The target is an anti-sigma factor antagonist from Oceanospirillales.

Target sequence: MALELYLEEYHELAVITLEGALLASNADYLQNAVTLLLEDGYSRIVIDCEDLISMNSDGLAVLSDLVRELSSRESEGRLVLCNVSTRIRGLIHLSGLDQFLETVSGKNHAIDRVMH

Starting nanobody, numbered sequentially along the chain: EVQLVESGGGLVQPGGSLRLSCAASGRTALLKIMAWFRQAPGQEREFVAGINAVQLETLYADSVRGRFTNSRDNSKNTLYLQMNSLRAEDTAVYYCAAMRYRRNVRPFDASDYDYWGQGTLVTVSS

All structures and effects described here come from a computational model, so real binding may differ.

## Y101F

The binder's Y101, in CDR3, lies against the target's strand residues L5, Y6 and L7. Carrying Y101F, which removes only a hydroxyl, the binder is predicted to bind less well than the starting design. The model finds no reliable pose, leaving the reason unclear. The starting design remains the baseline.

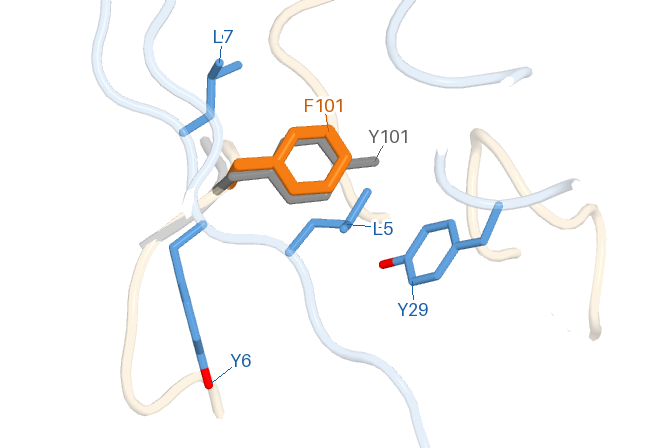
Y101F beside the target's L5, Y6, L7 and Y29, with the old side chain gray, the new one orange and target residues blue. In every panel, a dashed line is a polar contact in that particular model; the text counts only contacts that most of the models share.

## R100N

The binder's neighbouring R100 only grazes the target's E9. For the R100N variant, predicted affinity declines, and the change is dropped. Its placement is uncertain, though arginine's positive charge may be useful near this acidic residue even without close contact.

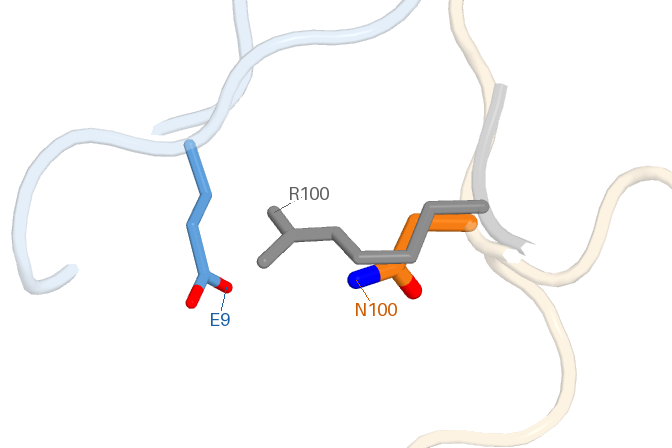
R100N near the target's E9, with the variant laid onto the earlier design's pose.

## L30M, N52E and Y101F

Let's talk about L30M, N52E and Y101F together. The binder's L30, in CDR1, rests on the target's E9; N52, in CDR2, brushes the target's Y29; and Y101 covers the L5–L7 strand. The combination is predicted to help binding greatly and becomes the baseline.

M30 reaches the target's L7, E8, E9, A14 and Y42, a spread that may reflect methionine's length and flexibility. E52 still only brushes Y29, and F101 keeps the strand contacts. The binder's K32 also gains a hydrogen bond to Y29, and its V54 meets the target's A33. No single change can take the credit, and Y101F was unfavorable alone.

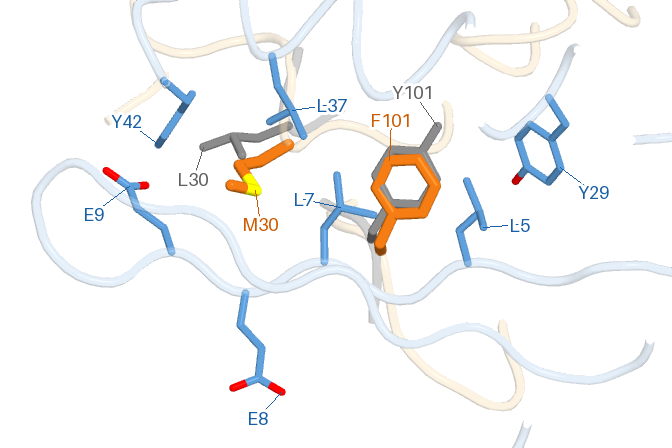
L30M and Y101F among the target's L5, L7, E8, E9, Y29, L37 and Y42.

## R102K

In CDR3, the binder's R102 makes glancing contact with the target's Y6. With R102K, the modelled binder holds the target more firmly, so the change joins the baseline. K102 is just as peripheral, but F101 next door gains a backbone-to-backbone hydrogen bond with the target's L7. Lysine may let the loop settle against the strand while preserving the charge.

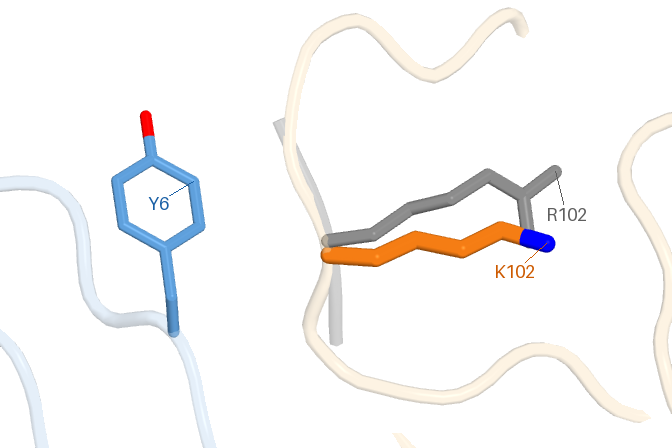
R102K beside the target's Y6.

## V54Q

The binder's V54, in CDR2, sits on the target's helical residues Y29, N32 and A33. Carrying V54Q, the binder is severely impaired in predicted binding, and valine stays.

Q54 contacts the target's L5 instead. The binder's R100 gains a salt bridge with the target's E9, but the hydrogen bonds from K32 to Y29 and F101 to L7 disappear. A longer, polar side chain probably suits the helix patch poorly, shifting the pose.

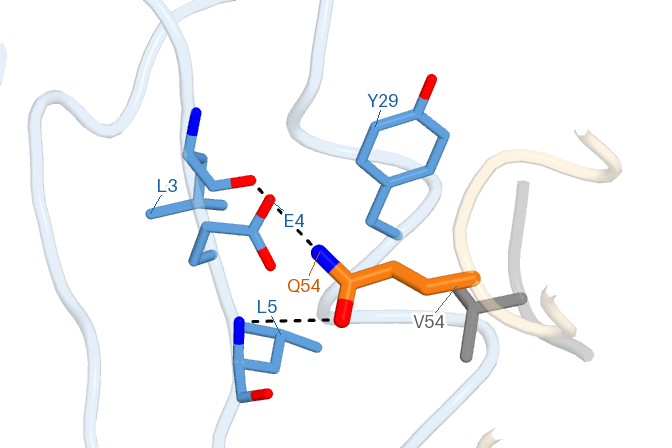
V54Q with the target's L3, E4, L5 and Y29, the old binder laid onto the new pose.

## A29R

The binder's A29, in CDR1, nestles against the target's L36, L37 and D40, with a backbone hydrogen bond to D40. For the A29R variant, computed affinity falls sharply, and the baseline stands. No dependable pose emerges. Arginine could in principle pair with D40, but it is probably too large for this spot.

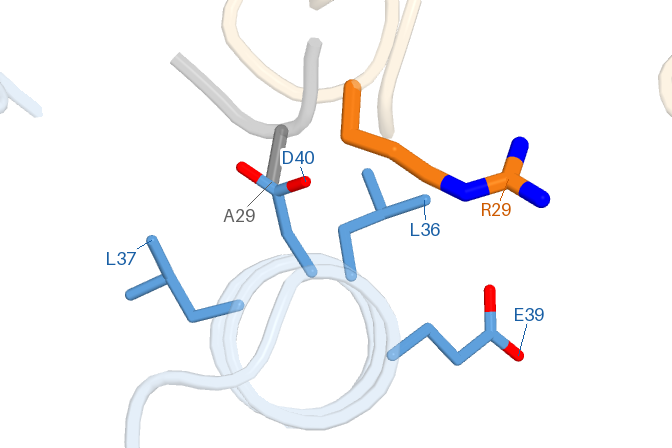
A29R near the target's L36, L37, E39 and D40.

## A29I

Now take A29I, which puts a larger hydrophobic side chain where the binder's alanine meets the target's L36, L37 and D40. It is predicted to hurt binding badly and is not kept.

I29 touches L36, D40 and Y42, giving up L37 and the backbone bond. The binder's T28 also loses its bond to D40, while R27 and M30 leave the target's Y42. A new hydrogen bond from the binder's Q55 to the target's N32 does not compensate. The extra bulk seems to dislodge CDR1.

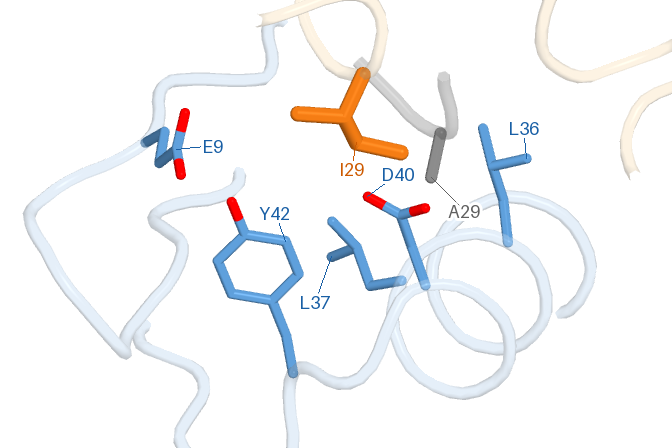
A29I among the target's E9, L36, L37, D40 and Y42.

## A29V, F101V and R103S

This variant combines A29V, F101V and R103S. The binder's A29 meets the target's L36, L37 and D40, and F101 lines the L5–L7 strand. R103 lies on the target's Y6 and forms salt bridges with E19 and D51.

With these changes, the predicted hold is far weaker, and all are discarded. There is no trustworthy pose. Crowding at position 29, loss of the ring and loss of the charge could each contribute.

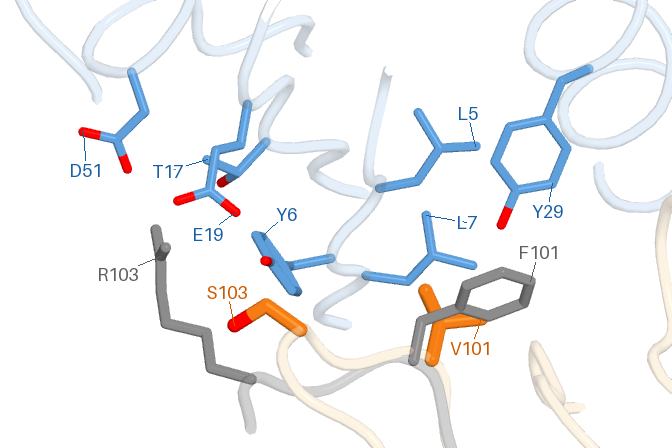
F101V and R103S, laid onto the earlier design's pose, with the target's L5, Y6, L7, T17, E19, Y29 and D51.

## Q55A

The binder's Q55, in CDR2, leans on the target's Y29. Carrying Q55A, the binder shows improved predicted binding and becomes the baseline.

A55 still touches Y29. The binder's E52 now presses against that tyrosine and hydrogen-bonds to it, while K32 gives up its own bond there. Trimming the glutamine may make room for the glutamate to engage.

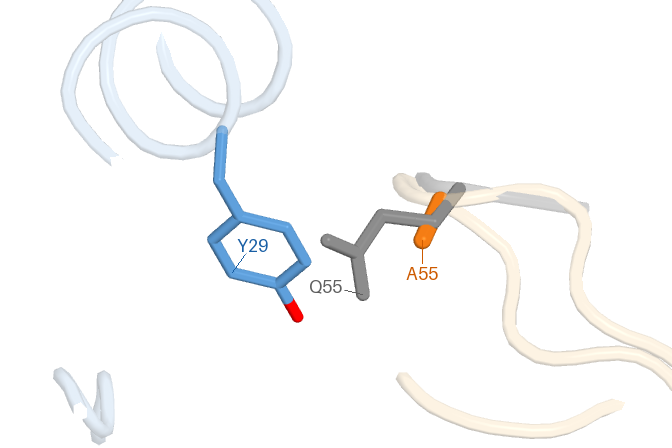
Q55A beside the target's Y29.

## M99L

The binder's M99, in CDR3, has no consistent contact with the target. For the M99L variant, expected affinity holds roughly steady. Leucine makes no lasting contact either, which probably explains why this hydrophobic swap matters little. The baseline keeps methionine.

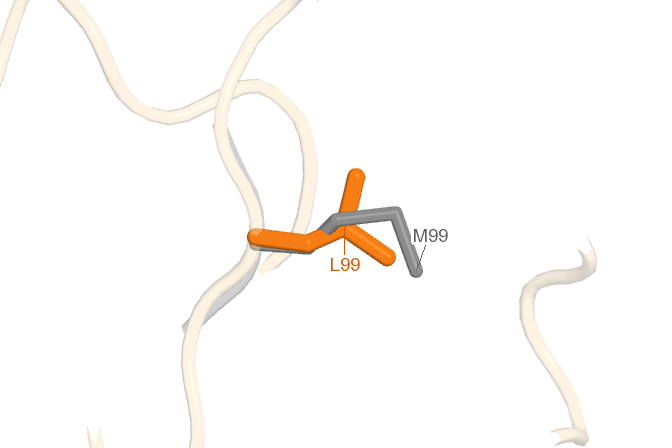
M99L, with no target residue close enough to be drawn.

## T28R

Let's talk about T28R, at a CDR1 position where the binder's backbone hydrogen-bonds to the target's D40. The change is predicted to weaken binding drastically and is set aside. The model cannot place this variant with confidence. A long, charged side chain might disturb the loop's approach to D40, despite the complementary charge.

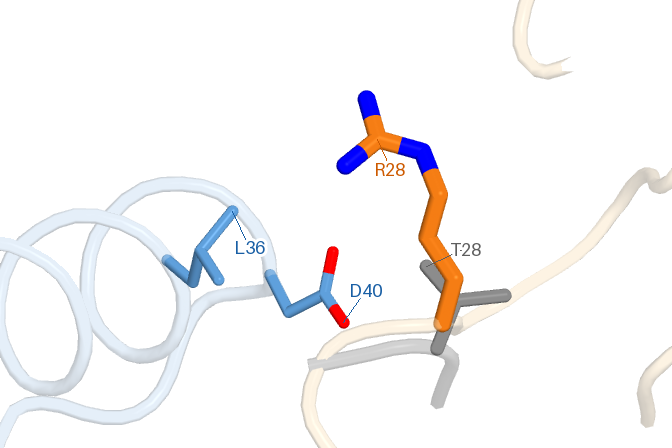
T28R near the target's L36 and D40.

## R103F

The binder's R103 rests on the target's Y6 and pairs with the acidic E19 and D51. With R103F, the modelled grip is much looser, so arginine stays. No convincing pose is found. Phenylalanine could conceivably stack on Y6, but it cannot form the salt bridges, which suggests that they matter.

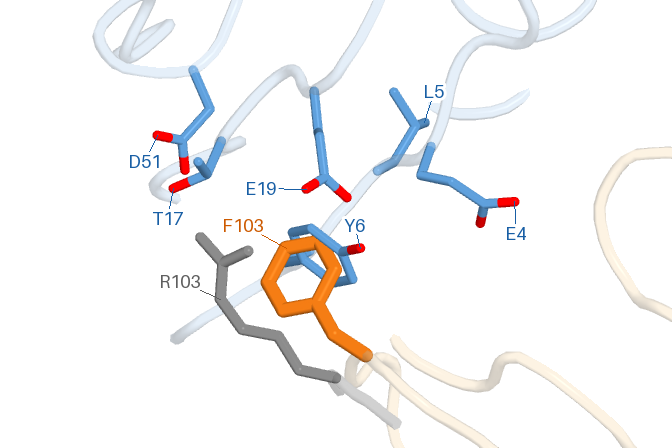
R103F, laid onto the earlier design's pose, with the target's E4, L5, Y6, T17, E19 and D51.

## E52N

The binder's E52 lies against the target's Y29 and hydrogen-bonds to it. Carrying E52N, which restores the starting residue, the binder is greatly impaired in predicted binding, and the baseline keeps glutamate.

The pose becomes uncertain. Shorter, neutral asparagine may be unable to engage the tyrosine in the same way. This reversal isolates one of the earlier combined changes and shows that E52 matters in the current baseline.

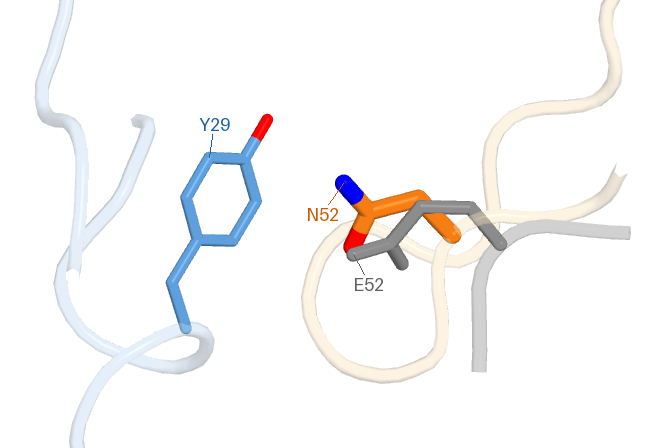
E52N beside the target's Y29.

## V54I

V54I adds a carbon to the binder's valine on the target's Y29, N32 and A33. For this variant, predicted affinity is about the same, and the baseline does not change. I54 keeps those contacts, although the binder's A55 slips off Y29. Considering glutamine's result, the patch seems to prefer branched hydrophobic side chains, with a little latitude in size.

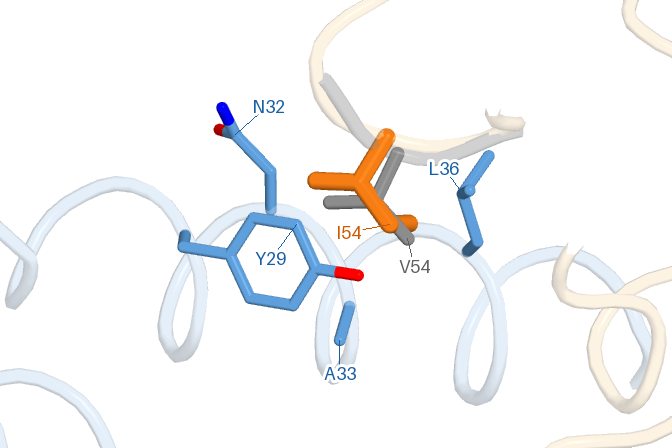
V54I against the target's Y29, N32, A33 and L36.

## A53P, A55D and F101L

Now take A53P, A55D and F101L together. The binder's A53 skims the target's L36, A55 touches the target's Y29, and F101 packs along L5–L7, backbone-bonded to L7. The set is predicted to hurt binding severely, and none of it is kept.

With no reliable pose, the causes cannot be separated. Proline may distort CDR2, aspartate may repel the binder's nearby E52, and leucine may cover the strand less well than a ring.

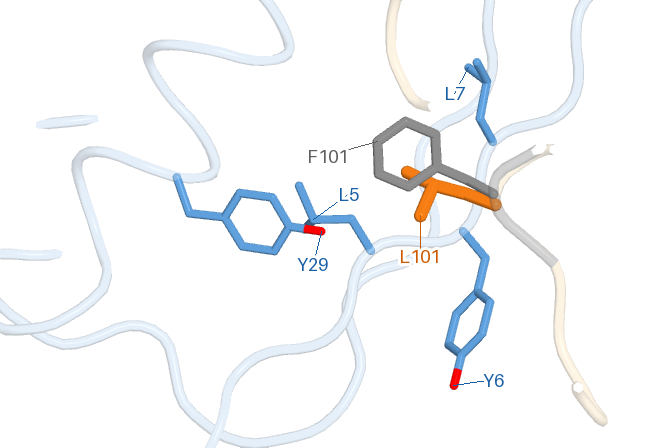
F101L with the target's L5, Y6, L7 and Y29.

## T28V

The binder's T28 reaches the target's D40 through its backbone, and T28V replaces its hydroxyl with a methyl. With this change, the modelled binder holds the target about as firmly, and threonine remains in the baseline.

V28 preserves the backbone bond, and the binder's R27 picks up contact with the target's H11. Since valine is tolerated and arginine is not, a compact shape seems more important here than the hydroxyl.

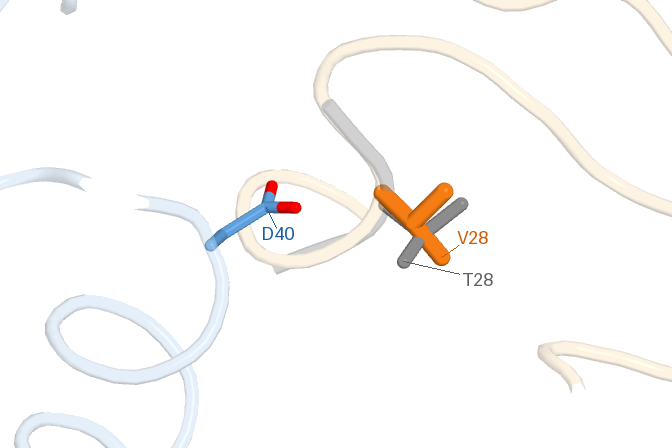
T28V beside the target's D40.

## K102S

The binder's K102 makes only light contact with the target's Y6. Carrying K102S, the binder is heavily impaired in predicted binding, so lysine stays.

S102 grazes Y6 too, but the binder loses the salt bridge from K32 to the target's E4, along with the packing of E52 on Y29 and F101 on Y6. New contacts from M30 to the target's L37 and K32 to Y29 do not make up for this. A long, positive side chain may help position CDR3 on this acidic target, though the local contact alone does not explain the effect.

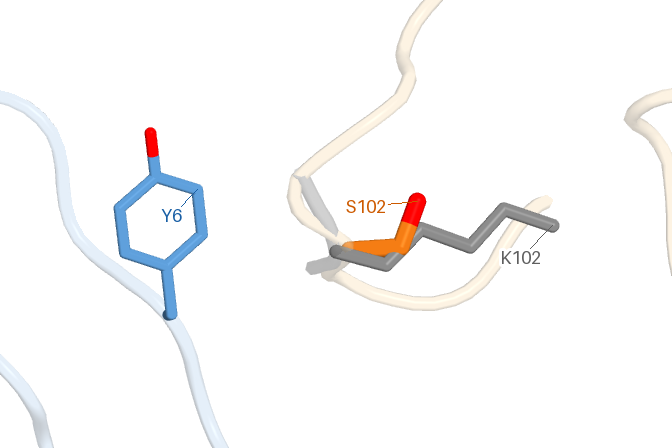
K102S beside the target's Y6.

## What the target wants

The best design carries L30M, N52E, Q55A, Y101F and R102K. It has a confidently modelled interface and is predicted to bind far better than the start.

Its sequence: EVQLVESGGGLVQPGGSLRLSCAASGRTAMLKIMAWFRQAPGQEREFVAGIEAVALETLYADSVRGRFTNSRDNSKNTLYLQMNSLRAEDTAVYYCAAMRFKRNVRPFDASDYDYWGQGTLVTVSS

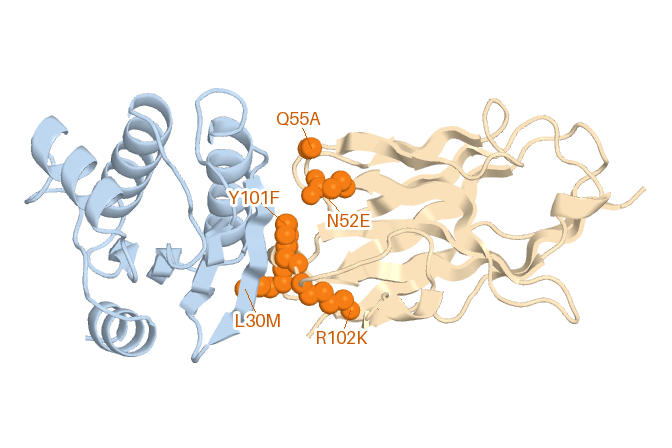
The final complex, with the target pale blue, the binder pale orange and side chains that differ from the start as orange spheres.

In CDR1, the predictions favor a compact residue at position 28 and alanine at 29, keeping the backbone bonded to the target's D40. M30 spans the target's L7–E9 and Y42, though it was never tested alone.

In CDR2, they favor glutamate at 52, valine or isoleucine at 54 and alanine at 55, gathered around the target's Y29. In CDR3, the preferred arrangement has an aromatic residue at 101 along the L5–L7 strand, lysine at 102 and arginine at 103.

Positive charge recurs across the interface: the binder's R27 pairs with the target's E9, K32 with E4, and R103 with E19 and D51. The predictions argue against bulk at 29, arginine at 28, glutamine at 54, asparagine at 52, and removing the charge at 100, 102 or 103, even where the side chain makes little direct contact.